Antibody Fv mutants against a DUF6194 domain-containing protein

Target, a DUF6194 domain-containing protein: MTIAEIITMLQELDGTLVWRPGPGDGSPEIAWGDVFCYYAPDQVVPATGQPFATIVVKDYPGDDRSRLDRPDTFRVNVAAGRQEFIDRLGRQPRDAEPPGTDPSRSDTVMAHPVYGELGWLAVVNPGRRTEADVRALIRKAHSSARNRWQRRTVPRH

Starting Fv, with its heavy chain (HC) and light chain (LC) each numbered sequentially: VH: EVQLVQSGAEVKKPGESLKISCKGSGYTFTDYSVGWVRQMPGKGLEWMGMILAQYDRKYYSEKFKVQVTISADKSISTAYLQWSSLKASDTAMYYCARGSKTQTGELDYWGQGTLVTVSS VL: DIVMTQTPLSLSVTPGQPASISCRSSQSLLNLFGQLALHWYLQKPGQSPQLLIYEASKRASGVPDRFSGSGSGTDFTLKISRVEAEDVGVYYCMQYFDDPATFGQGTKVEIK

Modelled complex:
């Protein structure tokens, strides 16, 4: 899968904002060139709160085990949630990472190296083995983000 | 100079409605969120919720989402916190605060507080 | 909700001596931009809270150099290198990694 193909799929999901940080928008410079995807039906980047999917093309402070600074390397990150994390990896998000885990391995559904404890999954350079998984994970994360938004933002009084 | 000026202290009875205000000045009001923070007598700080007035985007802490309504009038750079039916347990100091534009959401400027007293 | 735990809850300090306050979160506060979503506030007696430190270690405008913050992931520390009389009040840590924002219980700092 290419970054462009993933962006196209994300843009087809209702209420989705695909934010591409750049100069002049107040984002930190390290995020420029990456993709952050929110459920935001008003198309405004949330002041706080989490995206449901991201595409990162470089290593970050505290998140460098995937070795994304290699040529043509990116990682798709998905807020899969606790149950999907368990279904995919056969362990709890807060369980210890298995010995010999290599977060730089491509085309493999893995725990996010930092946010795995929060139920995030990641795939470095999705290919033939994980394309269907990435599509399914993104759709499910979008549905969960939409449900959360509806519960949080609707006033009662 | 960035300022948040809140409406004055209120003395109310249980069951009455109340709307308190927070007026921002010295900055583009619609570029920043306004958060509301409760402090019960002798207690710590509790985040209640926030509004980004430009898009009428509101977020509530689960604890408060059925107790209050957050709103804003961007034409007068003012945010509001509103109860339809006050309870004695609503007696507290209420602060508004501006959320910064950063991705970490710090509350960089605070209003002076509005003391709400609810007693029979 | 992310739970923030402060220790100690009360601190008596001789003027000119250092003070240290700990804040611990129930999950990592490292956001997707590599920033620590942890902030410190001071509420002086009879006043509104004021931003002191943001993103764990950055001083807000006008905050003296004697205030410093540090931490990683879940464990954070606010230090005052030499406590002055004007530093009396209640110190709160706050996270805004995700909604809802949450505060620690507060640490009351007094001069003895």
């Amino acid at each position: 899968m290419t970054i462009a193909e993933i962006i196209t799929m994300l843009q087809e999901l209702d209420g989705t904002l695909v934010w591409r940080p750049g100069p002049g928008d107040g984002s930190p410079e390290i995020a420029w060139g990456d993709v952050f995807c929110y459920y935001a039906p008003d198309q405004v980047v949330p002041a706080t709160g989490q995206p449901f999917a991201t595409i990162v093309v470089k290593d970050y402070p505290g998140d460098d085990r995937s070795r994304l600074d290699r040529p043509d390397t990116f990682r798709v990150n998905v807020a899969a949630g606790r149950q999907e994390f368990i279904d995919r990896l056969g362990r709890q998000p807060r369980d210890a990472e298995p010995p010999g885990t290599d977060p730089s391995r491509s085309d493999t559904v893995m725990a996010h190296p930092v946010y795995g404890e929060l139920g995030w999954l990641a795939v470095v350079n999705p290919g033939r083995r994980t394309e269907a998984d990435v599509r399914a994970l993104i759709r499910k994360a979008h549905s969960s983000a939409r449900n959360r938004w509806q519960r949080r933002t609707v006033p009662r009084h | 100079e960035v300022q948040l000026v809140q409406s004055g202290a209120e003395v109310k009875k249980p069951g009455e409605s109340l709307k308190i205000s927070c007026k921002g000045s010295g900055y583009t009001f619609t570029d920043y969120s306004v958060g509301w923070v409760r402090q019960m007598p002798g207690k710590g700080l509790e985040w209640m919720g926030m509004i980004l007035a430009q898009y009428d985007r509101k977020y509530y802490s689960e604890k408060f989402k059925v107790q209050v309504t957050i709103s804003a009038d961007k034409s007068i750079s003012t945010a509001y916190l509103q109860w339809s039916s006050l309870k004695a347990s609503d007696t507290a100091m209420y602060y508004c605060a501006r959320g910064s534009k950063t991705q970490t959401g710090e509350l960089d400027y605070w209003g002076q507080g509005t003391l709400v007293t609810v007693s029979s | 909700d992310i739970v923030m735990t402060q220790t100690p809850l009360s601190l008596s300090v001789t003027p000119g001596q250092p003070a240290s306050i700990s804040c611990r979160s129930s999950q990592s506060l490292l956001n997707l931009f590599g920033q620590l979503a942890l902030h410190w506030y001071l509420q002086k007696p009879g006043q509104s809270p004021q931003l002191l430190i943001y993103e764990a270690s950055k001083r807000a405008s006008g905050v003296p150099d004697r205030f410093s913050g540090s931490g990683s992931g879940t464990d954070f520390t606010l230090k005052i290198s030499r406590v002055e009389a004007e530093d009396v009040g209640v110190y709160y840590c706050m996270q805004y990694f995700d909604d809802p924002a949450t505060f620690g219980q507060g640490t009351k700092v007094e001069i003895k």

All structures and outcomes here were computed, and remain predictions unverified by measurement.

1. Logged LC Phe33Leu/Gly34Asp, both in CDR-L1. Predicted affinity improved over the starting design. LC Phe33 had rested against a hydrophobic patch formed by target Trp19, Pro28, Ala31 and Phe36, and the smaller leucine kept all those partners. LC Gly34 had only grazed target Tyr60 and Pro61, whereas aspartate settled against Tyr60. Elsewhere, LC Leu30 lost contact with target Gly62, and target Tyr115 lost both its hydrogen bond to the LC Leu32 backbone and its contact with LC Phe97. A better fit in the patch or the added Tyr60 contact may have outweighed these losses, but the two changes could not be separated. This mutant became the working design.

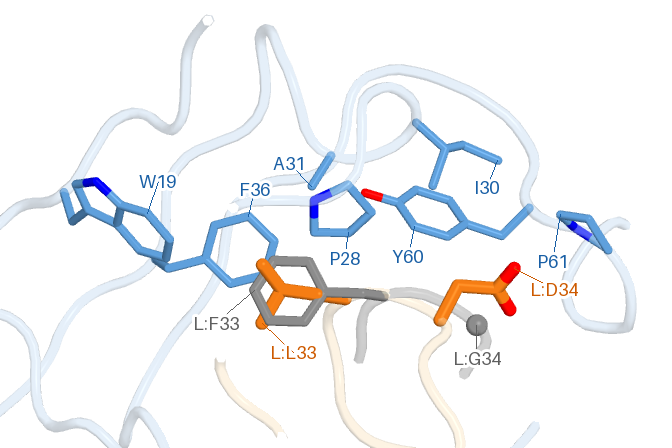
LC Phe33Leu/Gly34Asp, with old side chains in gray, new ones in orange, and target residues including Trp19, Phe36 and Tyr60 in blue. Here and below, any dashes link polar atoms that lie close in one sampled model; the text goes by what most predictions agree on, which may be fewer bonds.

2. With HC Thr104Phe, in CDR-H3, predicted binding worsened sharply. The threonine had made no lasting contact with the target. The phenylalanine formed a backbone-to-backbone hydrogen bond with target Ala47, while HC Met50 also reached Ala47 and LC Asp99 came against target Thr48. However, HC Gln103 lost its contact with target Trp19. The bulky ring may have displaced the loop, though the contacts alone did not account for so large a drop. The change was discarded.

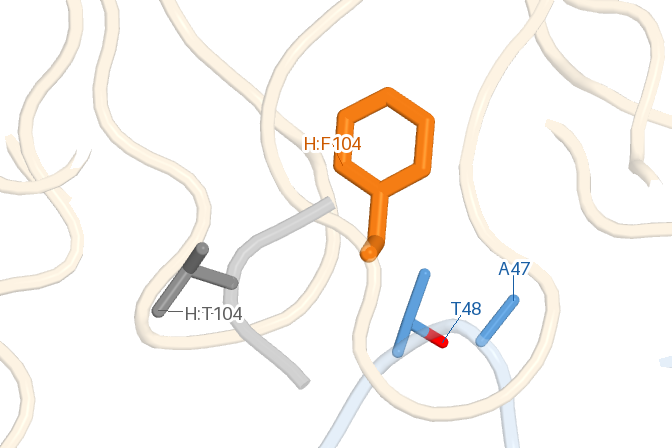
HC Thr104Phe beside target Ala47 and Thr48, with the old binder overlaid on the new pose.

3. Between the working design and the LC Leu33Phe/Phe97Tyr mutant, the better predicted binder was the working design, by far. LC Leu33 had occupied the hydrophobic patch. LC Phe97, in CDR-L3, had lain against target Gln50 and Leu118, with its backbone hydrogen-bonded to Gln50. The mutant could not be placed reliably on the target, so there were no new contacts to interpret, and neither the restored ring nor the added hydroxyl could be blamed alone. Neither change was kept.

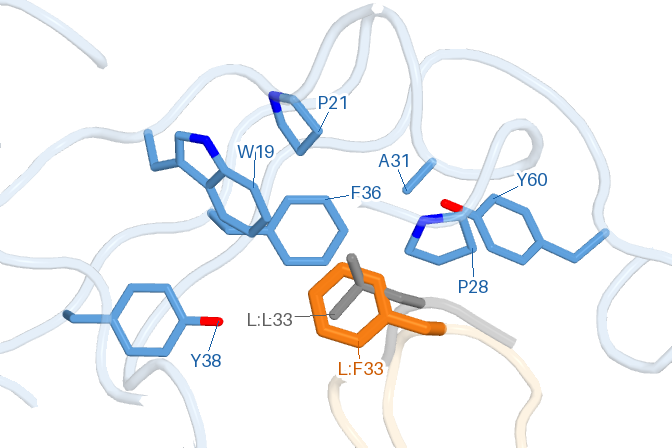
LC Leu33Phe among target residues including Trp19, Pro28, Ala31 and Phe36.

4. The HC Tyr55Val/LC Tyr96Phe mutant was predicted to bind the target far better. In CDR-H2, HC Tyr55 had touched only target Val44, while the compact valine fitted against both Val44 and Asp42. In CDR-L3, LC Phe96 preserved the tyrosine's contact with target Thr48 and added a hydrogen bond to it through the backbone. A short branched side chain may have suited that target loop, and the LC hydroxyl appeared dispensable, but the gain could be credited only to the pair. Both changes entered the working design.

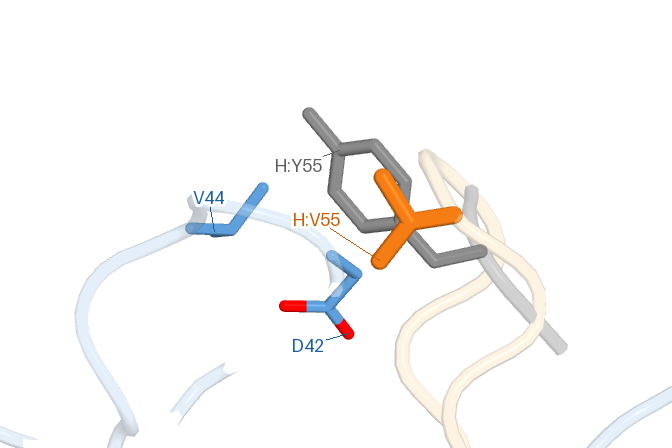
HC Tyr55Val next to target Asp42 and Val44.

5. HC Val55Trp/Gly105Leu was annotated as probably a much worse binder. HC Trp55 kept target Val44 but gave up the valine's contact with Asp42. In CDR-H3, HC Gly105 had merely brushed target Ala47, and leucine engaged both Ala47 and Thr48. HC Leu52 also met Ala47, and LC Asp98 hydrogen-bonded to the backbone of target Gly49, but LC Leu33 lost target Ala31. Added bulk at either position may have shifted the Fv into a poorer fit despite the new contacts. The working design stayed as it was.

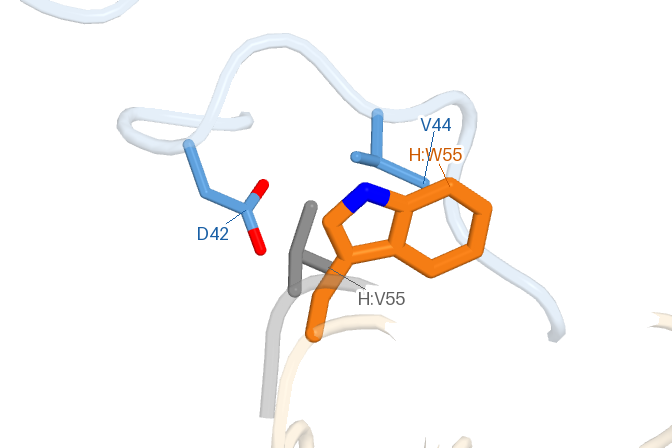
HC Val55Trp next to target Asp42 and Val44.

6. Logged LC Leu33Trp. Predicted affinity fell steeply. Tryptophan retained the leucine's contacts with target Pro28, Ala31 and Phe36 but lost Trp19, and nearby LC Gln35 came away from Pro28. Hydrogen bonds appeared between the LC Leu32 backbone and target Tyr115, and between LC Asp34 and the backbone of target Gly62, but evidently did not compensate. The indole was probably too large to sit in the patch without rearranging CDR-L1. Leucine was retained.

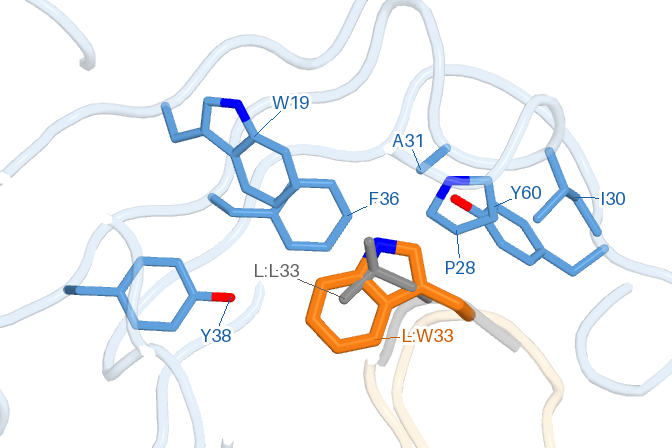
LC Leu33Trp among target residues including Trp19, Pro28, Ala31 and Phe36.

7. With LC Leu32Arg, in CDR-L1, modelled binding became far worse. The leucine had nestled among the rings of target Pro51, Tyr115 and Trp120. No dependable bound arrangement emerged for the arginine mutant. Judging from the old contacts only, a long, charged side chain was likely a poor match for this largely nonpolar site, where it would have to shed water with little in return. The change was dropped.

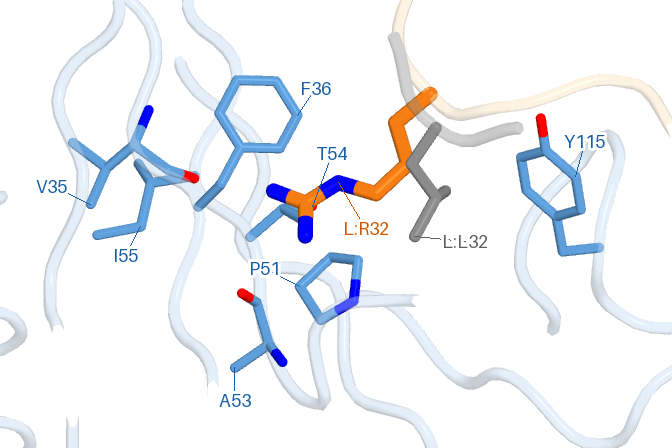
LC Leu32Arg overlaid on the earlier design's pose, near target residues including Phe36, Pro51 and Tyr115.

8. Of the working design and the HC Arg57Asn/LC Leu33Val mutant, the working design was expected to bind much better. HC Arg57, in CDR-H2, had formed a salt bridge with target Asp42, hydrogen-bonded to the backbone of target Val44 and leaned against that residue. LC Leu33 had covered the patch around target Trp19. The mutant's position on the target was too uncertain to read. Asparagine lacked arginine's charge and valine lacked leucine's reach, so either or both could have been responsible. Neither was carried forward.

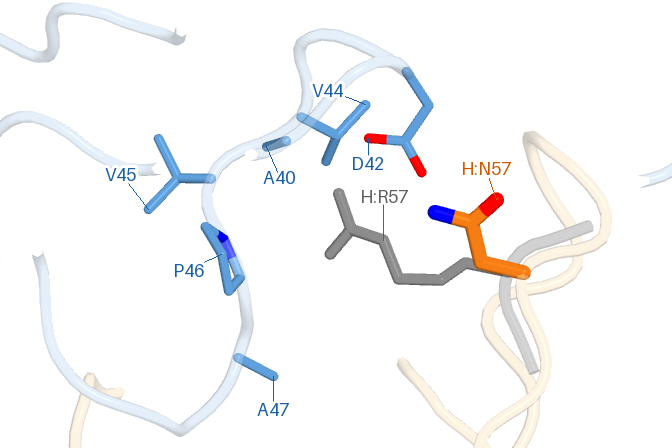
HC Arg57Asn overlaid on the earlier design's pose, near target residues including Asp42, Val44 and Pro46.

9. The HC Arg57Val mutant was predicted to bind the target far worse. Valine touched target Asp42 but could not form a salt bridge, and both the hydrogen bond and the close contact with target Val44 disappeared. This change was made alone, so it pointed directly to the arginine, probably because its length and positive charge let it engage a carboxylate and a backbone carbonyl together. Arginine stayed.

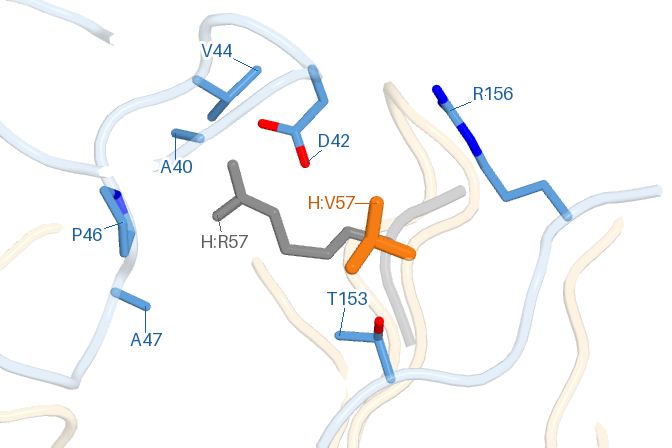
HC Arg57Val with target residues including Asp42, Val44 and Thr153.

10. HC Thr104Gly was annotated as probably neutral for binding. Neither threonine nor glycine held a persistent contact with the target. Together with the phenylalanine result, this suggested that the side chain here contributed little when small but could interfere when bulky. The working design kept threonine.

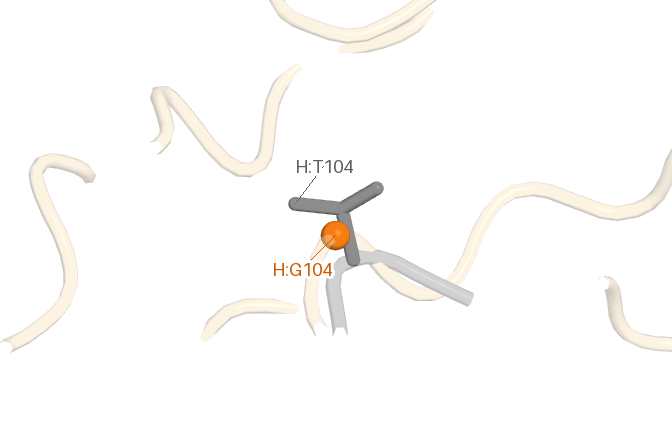
HC Thr104Gly, with no target residue near enough to be drawn.

11. Logged LC Phe97Leu. Computed affinity for the target worsened. The binder's backbone hydrogen bond to target Gln50 survived, but leucine no longer lay against that residue as phenylalanine had. The LC Leu30 backbone also lost its hydrogen bond to target Tyr115. A flat ring seemed to cover the glutamine better than a smaller, branched side chain did. The change was not adopted.

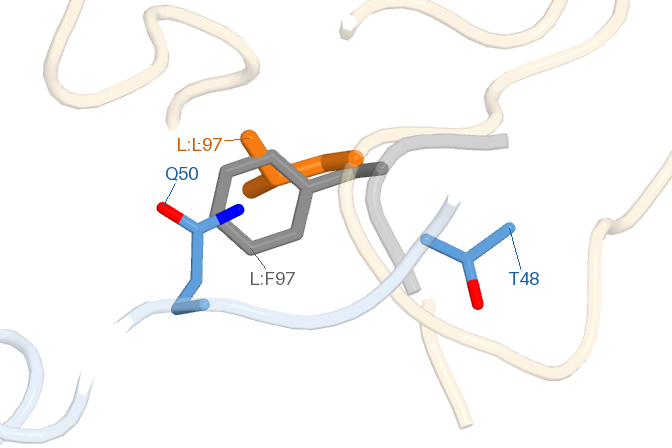
LC Phe97Leu beside target Thr48 and Gln50.

12. With LC Gln35Leu, in CDR-L1, predicted binding dropped markedly. Both side chains rested on target Pro28, and the only contact lost was between LC Leu33 and target Ala31. Replacing the polar amide with a branched hydrocarbon may have nudged the loop on the hydrophobic patch, but that small difference left the size of the effect unexplained. Glutamine was kept.

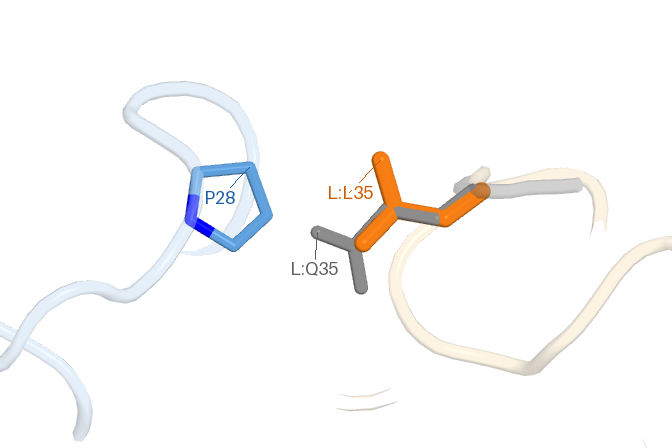
LC Gln35Leu beside target Pro28.

13. Between the working design and the HC Arg57Leu mutant, the predictions strongly favored the working design. Leucine lost the salt bridge to target Asp42 and both interactions with target Val44. It touched target Thr153 instead, while HC Tyr60 picked up target Val154. As with valine, nonpolar contact apparently could not replace arginine's charge pairing and hydrogen bonding. The change was set aside.

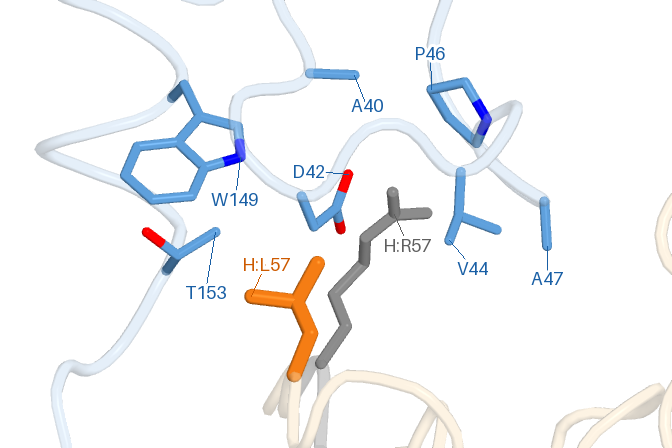
HC Arg57Leu with target residues including Asp42, Val44, Trp149 and Thr153.

14. The LC Phe97Trp mutant was predicted to bind the target better. Tryptophan kept both the phenylalanine's contact with target Gln50 and its backbone hydrogen bond to that residue. It also reached target Leu118, which the phenylalanine no longer touched in the working design, and added a backbone-to-backbone hydrogen bond with target Gly49. The broader ring probably spanned Gln50 and Leu118 more fully and seated CDR-L3 closer to the target loop. This change was carried forward.

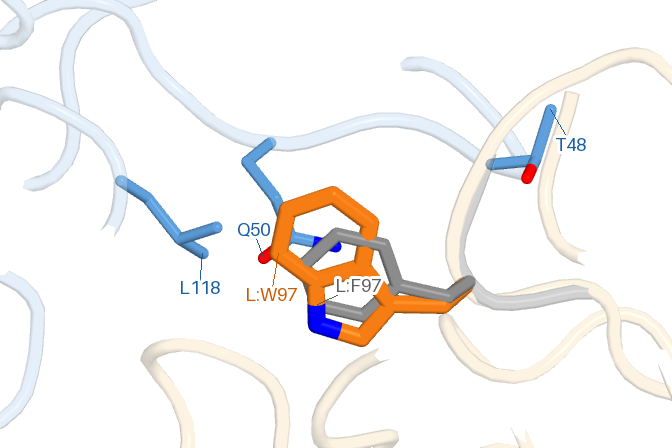
LC Phe97Trp beside target Thr48, Gln50 and Leu118.

The best design overall was mutant 14, which carried HC Tyr55Val and LC Phe33Leu/Gly34Asp/Tyr96Phe/Phe97Trp. Its interface was modelled with confidence, and it was predicted to bind far better than the starting Fv.

Final sequence: VH: EVQLVQSGAEVKKPGESLKISCKGSGYTFTDYSVGWVRQMPGKGLEWMGMILAQVDRKYYSEKFKVQVTISADKSISTAYLQWSSLKASDTAMYYCARGSKTQTGELDYWGQGTLVTVSS VL: DIVMTQTPLSLSVTPGQPASISCRSSQSLLNLLDQLALHWYLQKPGQSPQLLIYEASKRASGVPDRFSGSGSGTDFTLKISRVEAEDVGVYYCMQFWDDPATFGQGTKVEIK

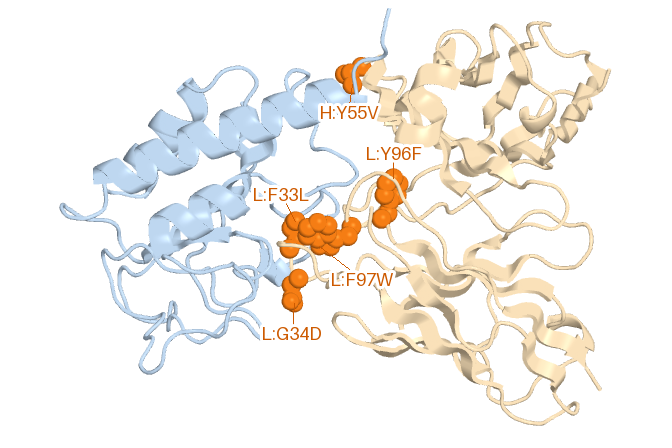
The whole final complex, with the target in pale blue, the binder in pale orange, and side chains that differ from the start as orange spheres.

On the LC, the predictions favored medium-sized hydrophobic side chains in CDR-L1: Leu32 against target Pro51, Tyr115 and Trp120, and Leu33 against target Trp19, Pro28, Ala31 and Phe36. Beside them, LC Gln35 was preferred to leucine at target Pro28, and LC Asp34, introduced together with Leu33, met target Tyr60. In CDR-L3, a broad aromatic side chain suited LC position 97 over target Gln50 and Leu118. Tryptophan ranked above phenylalanine and phenylalanine above leucine, while tyrosine appeared only in an unfavorable pair.

On the HC, the predictions favored the long, positively charged Arg57 for target Asp42 and the Val44 backbone. They also favored compact HC Val55 against the same residues, in combination with LC Phe96 against target Thr48. They argued against nonpolar replacements for HC Arg57, arginine at LC position 32, tryptophan at LC position 33, phenylalanine at HC position 104, and enlarging HC positions 55 and 105 together. Extra contacts were no guarantee of better predicted binding, since several bulkier mutants gained them while disturbing the patch around target Trp19 and Ala31, and fared far worse.